# Reading a nanobody interface, substitution by substitution

The target is a polyketide cyclase, or possibly one domain of it. Its binding site combines a helical surface bearing charged and aromatic side chains, hydrophobic strand residues and neighboring loops. The binder is a nanobody with three binding loops, CDR1 to CDR3.

Target sequence: MLPARTYSISIDRDWQALYDRIWRPEIFPKWASGLAESNLRQDGDRWLADGPEGPVAIRFTPHNAFGVMDHYVDTGSGTEIHVPLRVIANGHGAEVMLTLFRQPGMDDEMFARDAKWITRDLRALKAFAMA

Starting nanobody: QVQLAESGGGLVQPGGSLRLSCSASGGISKFQEMGWYRQAPGKQRELVASIIIIGGGDTNYADSVKGRFTISRDNVEKRVYLEMNNLKPEDTAVYYCNAKLGFIDYWGQGTQVTVSS

This is the structural model for those sequences.
């Protein structure tokens, strides 16, 4: 079991309309800094992002009724990093939630750095959604 | 294959200067952030300096090195530098280059910096 932190941002948009706008994999590079320069492209039933040692495979969640837009990053070791990302109702608006799991070998400073990037990315997502 | 390669370490007298270089064979533009960490014998690895690559080049320094160390980048030449001035014995450590892309960290092999009289 890994330590976890959930980060969220409130967006003044209907949650279902928001989800329909942002769930698609090709939208992620517009706000997710880790994918911004990745040349994210579909390869059959998976997606590829350019990494420093060649393409990295990513599995995205198909469109669904529950606001789920999780993705799974293949680390090349036969394991995946799970990135939970959910859109839920918050009154007449939406709450977008991302869960960060502390990976083995990550110290407090590295985990706090990841949290800073996630917070920055959620703000970029809000800006994208309100444009 | 992209690898991080450090150079520029060595033995220097107190008050001296060194310049560390880190190269990334695929360039640095796809990383979110790059930086330098150091680890002295018997101590935990610690951040020395970092620079944001995507989004404008903001820098961050450990308090112990502020005013003495400068991190910079050269996107065209695929490098990040650490200029170390007024070196002290407590700066003695192995210095590691780090690059962050998404949820993955890449590390160099490390370069030894030794500050002794």

All structures and binding changes here come from computer modelling, and none is measured. Numbering runs sequentially along each chain rather than following an antibody scheme. Each mutant is built from and compared with the baseline, the best design so far.

## I to F at position 54

What does an aromatic ring do at this CDR2 position? Predicted affinity rises. I54 only grazes the target, whereas F54 rests against target S33, A36 and W117, so the larger side chain probably fills a gap. F54 joins the baseline.

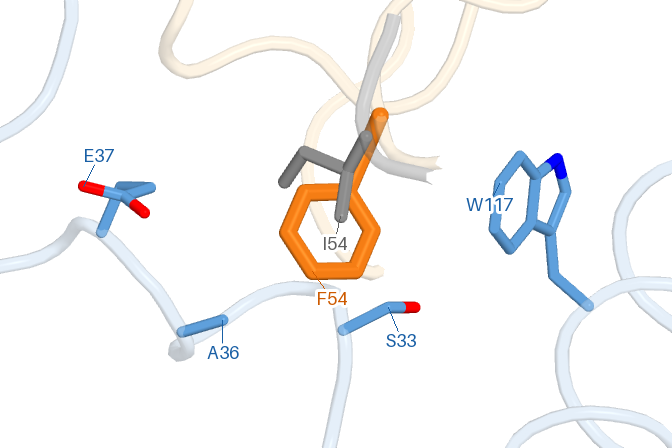
I to F at position 54 near target S33, A36 and W117, with the old side chain gray, the new one orange and target residues blue. Throughout, dashed lines are the polar contacts of just the one model drawn; the description keeps to bonds found in a majority of the models.

## E to F at position 33

How does a ring fare in place of this CDR1 acid? The mutant underperforms badly in silico. Both side chains lie against target R113 and W117, but only E33 hydrogen-bonds to W117. Losing that bond, and placing a nonpolar group beside an arginine, may explain the drop.

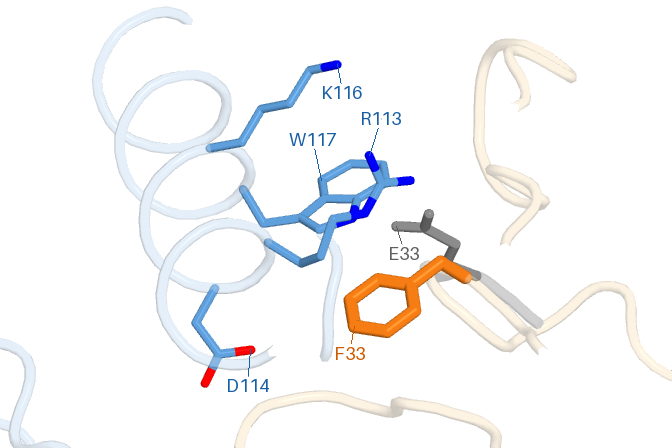
E to F at position 33, with target R113, D114 and W117.

## I to V at position 104, D to Q at position 105

What follows from shortening one CDR3 residue and neutralizing the next? Predicted affinity falls sharply, and no reliable binding orientation emerges. In the baseline, I104 skims target V73 and I81, while D105 touches target M110 and forms a salt bridge with R113. The missing charge is a plausible cause, but the substitutions cannot be separated.

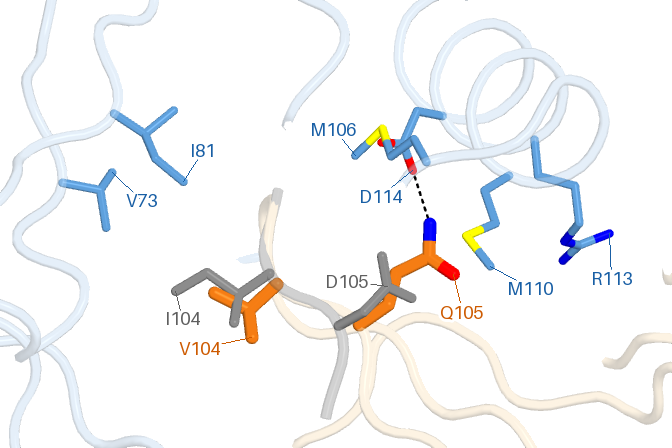
I to V at position 104 and D to Q at position 105, with target V73, I81, M110 and R113.

## Y to W at position 106

What does a larger ring do at the end of CDR3? It is predicted to destabilize the complex. Y106 lies against target P52 and E53, and W106 keeps the first contact and hydrogen-bonds to E53. Binder Q32 and F54 lose contacts, however, suggesting that the bulk disturbs the fit elsewhere.

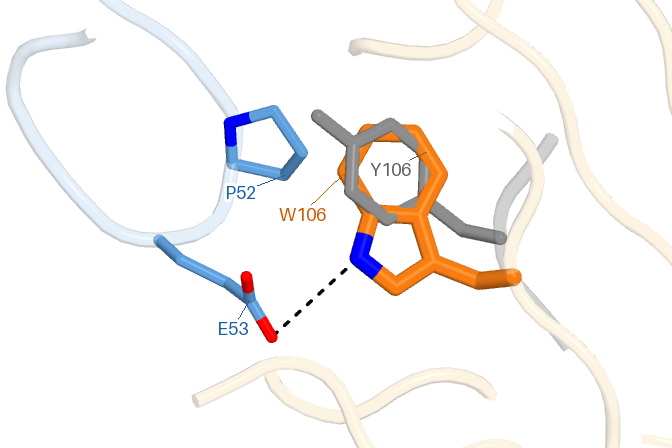
Y to W at position 106, with target P52 and E53.

## F to W at position 54

How does tryptophan compare with phenylalanine here? Predicted affinity is essentially unchanged. W54 keeps target S33 and reaches E37 but leaves A36 and W117, apparently an even trade. The baseline keeps F54.

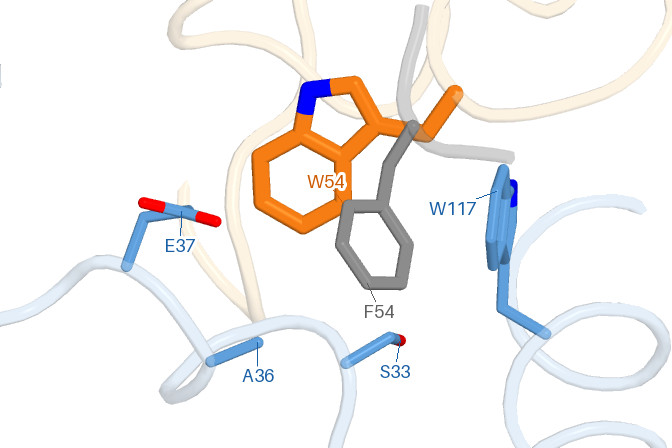
F to W at position 54, with target S33, A36, E37 and W117.

## E to R at position 33, F to P at position 103

What comes of a charge reversal in CDR1 and a proline in CDR3? Predicted affinity decreases steeply, with no trustworthy placement of the binder. R33 puts a positive charge where E33 met target R113 and W117. P103 removes a ring nestled among target I81, V83, L100 and I118. Either could be responsible.

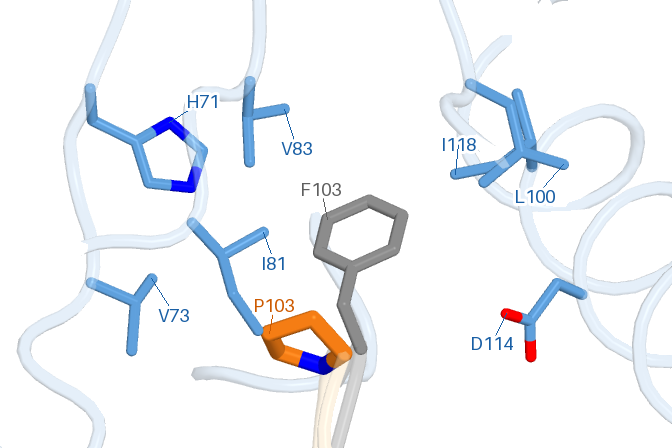
F to P at position 103, overlaid on the baseline pose, with target I81, V83, L100 and I118.

## E to I at position 33, I to L at position 52

How do these aliphatic replacements in CDR1 and CDR2 fare? The mutant underperforms in silico. Binder L52 touches target W117 as I52 did, and I33 still meets target R113 and W117, but without the hydrogen bond. This fits a preference for glutamate, although L52 may contribute.

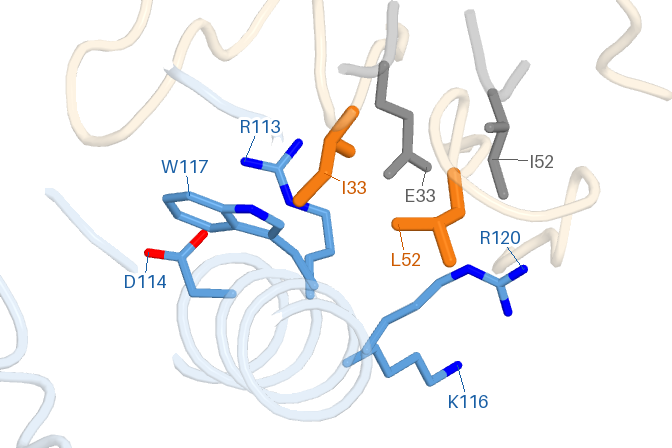
E to I at position 33 and I to L at position 52, with target R113 and W117.

## K to G at position 30, Q to T at position 32

What happens with two smaller side chains in CDR1? The pair is predicted to destabilize the complex severely, and the binder's position becomes uncertain. Baseline K30 has little target contact, whereas Q32 hydrogen-bonds to target S33 and touches G34 and W117. Threonine may be too short, or glycine may loosen the loop.

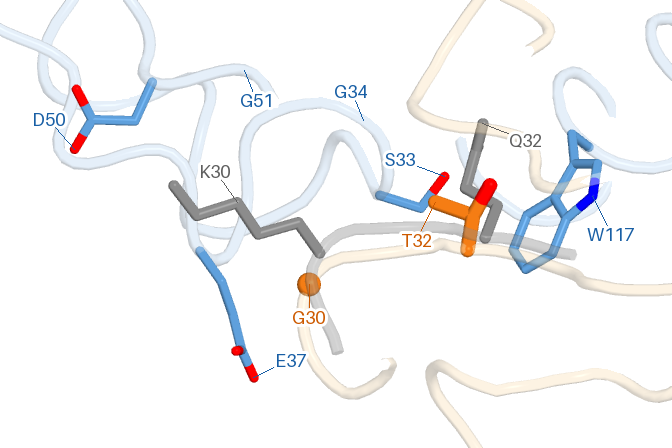
K to G at position 30 and Q to T at position 32, with target S33, G34, D50 and W117.

## N to R at position 98, G to Y at position 102

What do two bulkier CDR3 residues bring? The mutant outperforms the baseline in silico. G102 hardly reaches target G34, but Y102 lies against target G34, L35, I58, H71 and V73 and hydrogen-bonds to H71. R98 trades a hydrogen bond with target R113 for a like-charge encounter, while binder E33 gains a salt bridge to that arginine. Tyrosine looks the likelier source of the gain, though it is not tested alone. Both substitutions are carried forward.

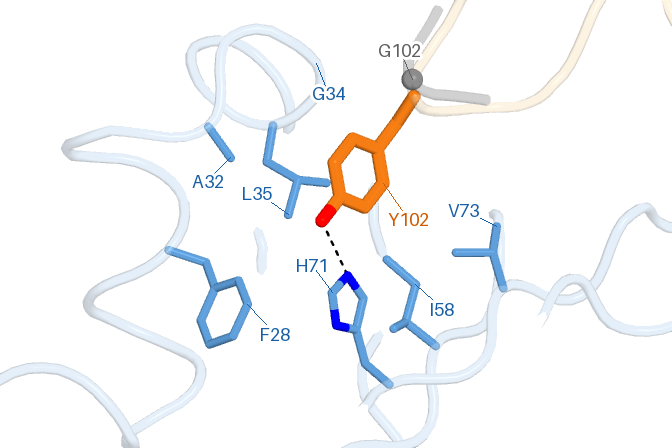
G to Y at position 102, with target G34, L35, I58, H71 and V73.

## E to F at position 33, F to L at position 54

What if CDR1 gains a ring and CDR2 loses one? Predicted affinity falls a long way. F33 lacks the salt bridge to target R113 and the hydrogen bond to W117, while L54 only brushes the surface F54 covered. F33 was already costly alone, so leucine's share is unclear.

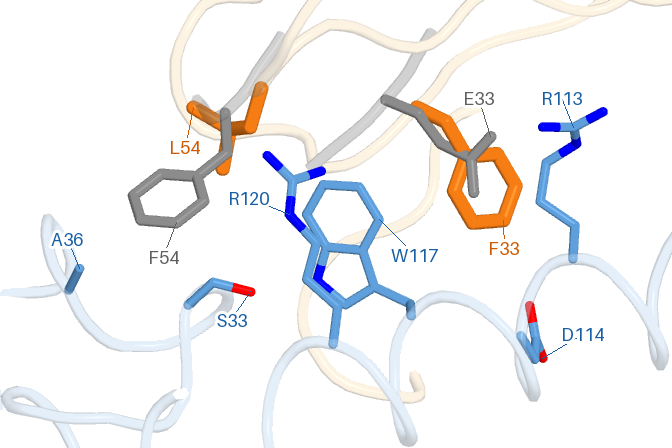
E to F at position 33 and F to L at position 54, with target S33, A36, R113 and W117.

## Y to P at position 102, F to L at position 103

How does CDR3 respond to replacing these adjacent rings? Predicted affinity decreases greatly, and the binder shifts. Of its predecessor's target contacts, P102 keeps only G34, and L103 keeps only I81. A new backbone hydrogen bond from L103 to target D114 apparently cannot repay so much lost packing.

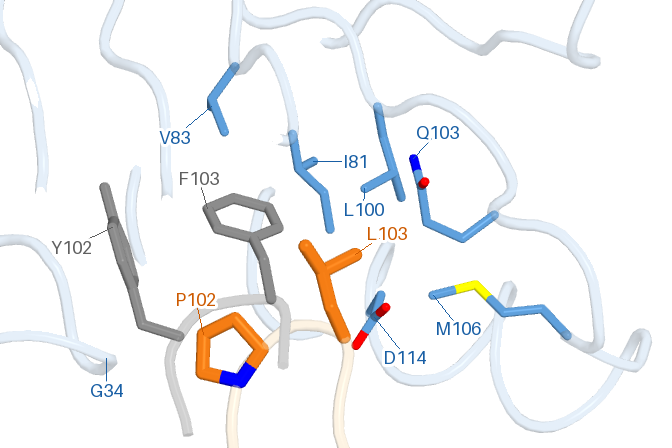
Y to P at position 102 and F to L at position 103, with target G34, I81, V83 and D114.

## I to P at position 104

What does proline alone do in CDR3? It is predicted to destabilize the complex strongly. I104 now rests on target V56 and V73, whereas P104 makes no lasting contact. Its restricted backbone may also reshape the loop, since binder Y102 loses touch with target I58.

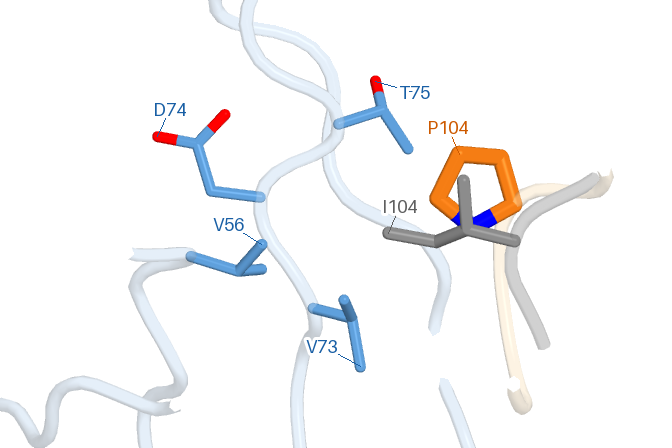
I to P at position 104, with target V56 and V73.

## K to Y at position 100

How does tyrosine compare with this CDR3 lysine? Predicted affinity holds about level. K100 forms a salt bridge with target D114, while Y100 hydrogen-bonds to it and lies against target R113 and W117. The new contacts seem to offset the lost charge pair. K100 stays.

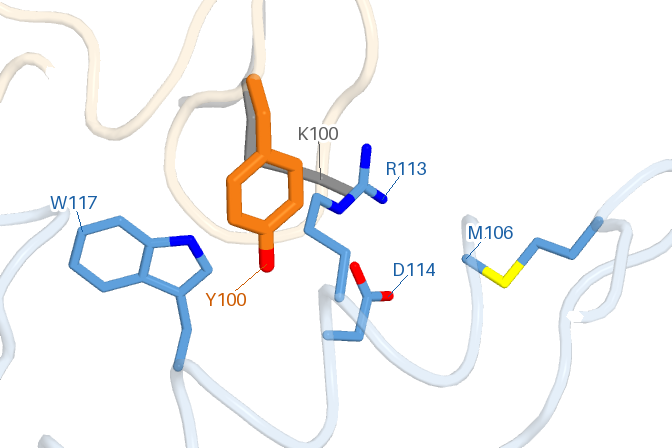
K to Y at position 100, with target R113, D114 and W117.

## F to Q at position 54, F to I at position 103

What results when one phenylalanine turns polar and another aliphatic? Predicted affinity decreases. Q54 exchanges ring packing for hydrogen bonds to target S33 and R120. I103 keeps target I81 and V83 and gains V73, but loses L100 and I118. Reduced packing at either position could account for the result.

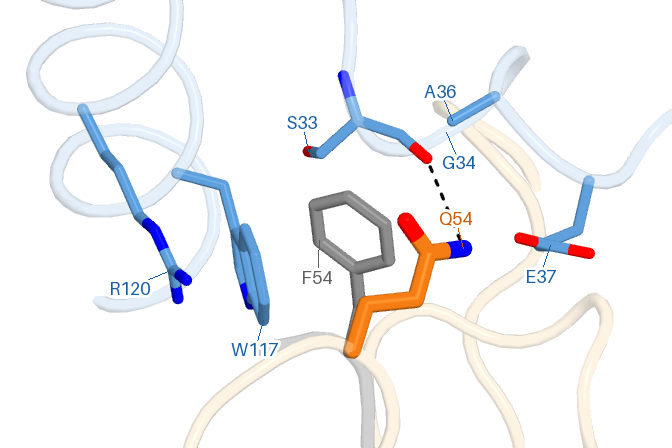
F to Q at position 54, with target S33, A36, W117 and R120.

## Y to I at position 102

How does an aliphatic side chain serve here? The mutant underperforms by a wide margin in silico. I102 keeps target G34, L35 and V73 but loses I58 and H71, including the hydrogen bond. This lone substitution suggests that tyrosine's reach and hydroxyl supply something hydrophobicity alone cannot.

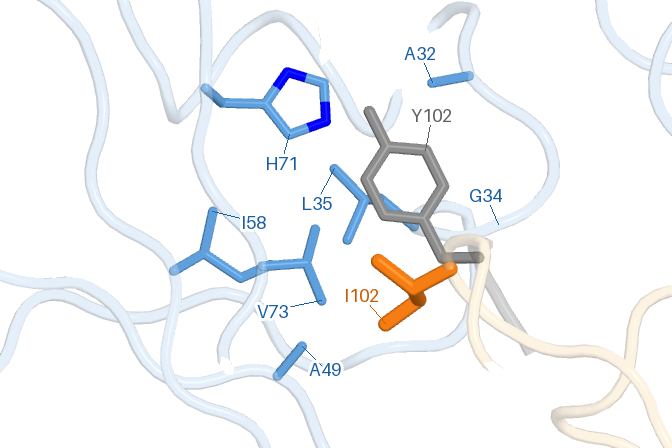
Y to I at position 102, with target G34, L35, I58, H71 and V73.

## R to N at position 98, L to W at position 101

What follows from restoring asparagine and enlarging another CDR3 residue? Predicted affinity increases. L101 merely skirts the target, whereas W101 settles against target A49, G51, P52 and V56 and hydrogen-bonds to the G34 backbone. N98 regains its hydrogen bond to target R113 and removes a like-charge pairing. Both may help, and both enter the baseline.

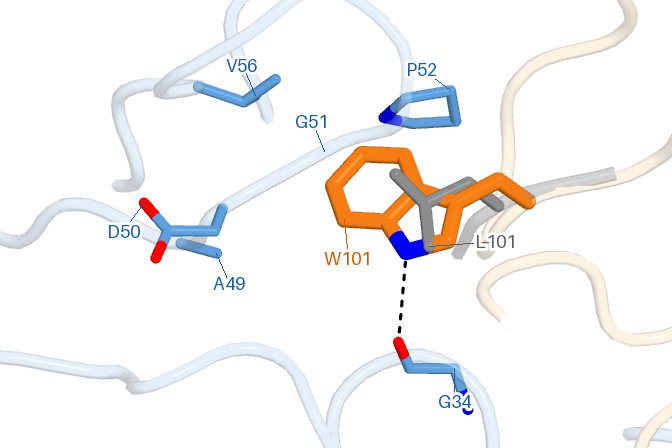
L to W at position 101, with target G34, A49, G51, P52 and V56.

## D to E at position 105

What difference does a longer acid make in CDR3? Predicted affinity falls. Like D105, E105 touches target M110, forms a salt bridge with R113 and sits near the like charge of D114. The contacts do not explain the loss.

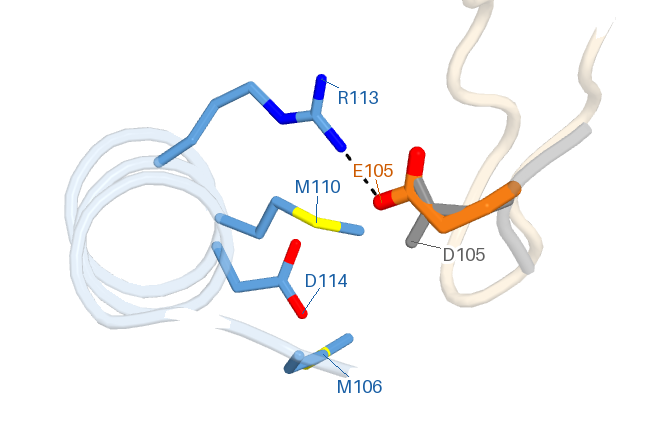
D to E at position 105, with target M110, R113 and D114.

## E to L at position 33, K to E at position 100

What if CDR1 loses an acid and CDR3 gains one? The pair is predicted to destabilize the complex. L33 loses hold of target W117. E100 hydrogen-bonds to W117 and forms a salt bridge with target R113, but now faces D114 with a like charge. Either substitution could carry the cost.

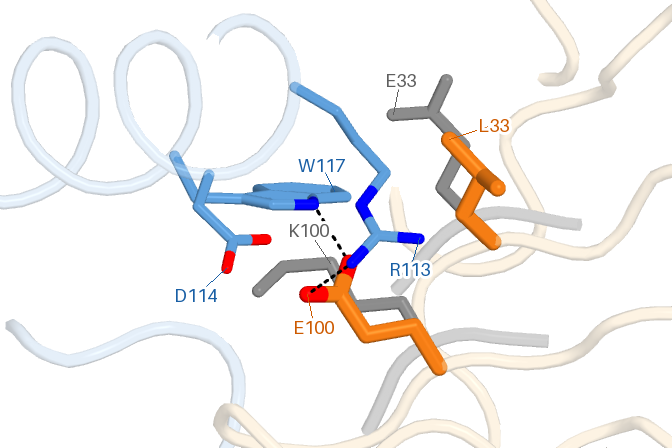
E to L at position 33 and K to E at position 100, with target R113, D114 and W117.

## The resulting design

The best design has three substitutions: I to F at position 54, L to W at position 101 and G to Y at position 102. It far outperforms the starting nanobody in silico, and its interface is predicted with confidence.

Final nanobody: QVQLAESGGGLVQPGGSLRLSCSASGGISKFQEMGWYRQAPGKQRELVASIIIFGGGDTNYADSVKGRFTISRDNVEKRVYLEMNNLKPEDTAVYYCNAKWYFIDYWGQGTQVTVSS

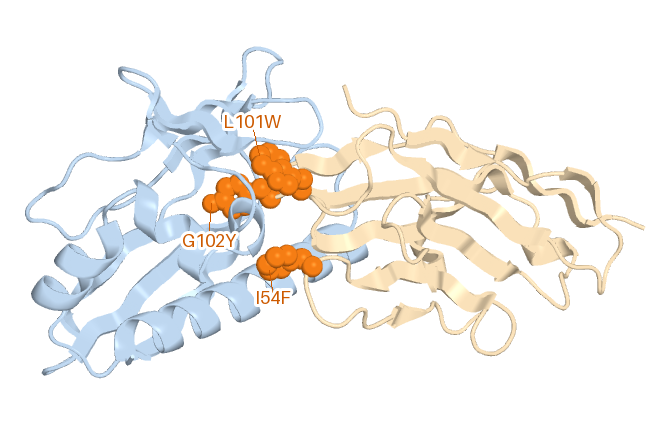
The whole final complex, with the target pale blue, the binder pale orange and side chains that differ from the start as orange spheres.

## What this target wants from a binder

The predictions favor a run of CDR3 aromatics. Binder W101 covers the target loop around P52, Y102 reaches target H71 and its hydrophobic neighbors, and F103 sits among target I81, V83, L100 and I118. Beside them, I104 supplies aliphatic contact with target V73, and Y106 fares better than tryptophan. In CDR2, position 54 suits a ring, either F or W, near target S33.

Around target R113, D114 and W117, the predictions favor polar partners: E at binder position 33, D rather than E at 105, and K or Y at 100. The best design also keeps N98 bonded to target R113 and Q32 bonded to target S33, though neither is tested alone.

The predictions argue against nonpolar residues at binder position 33, proline within positions 102 to 104, and smaller replacements for the aromatics, with the caveat that several of these appear only in double mutants. All three lasting substitutions put a ring where the earlier residue made only glancing contact.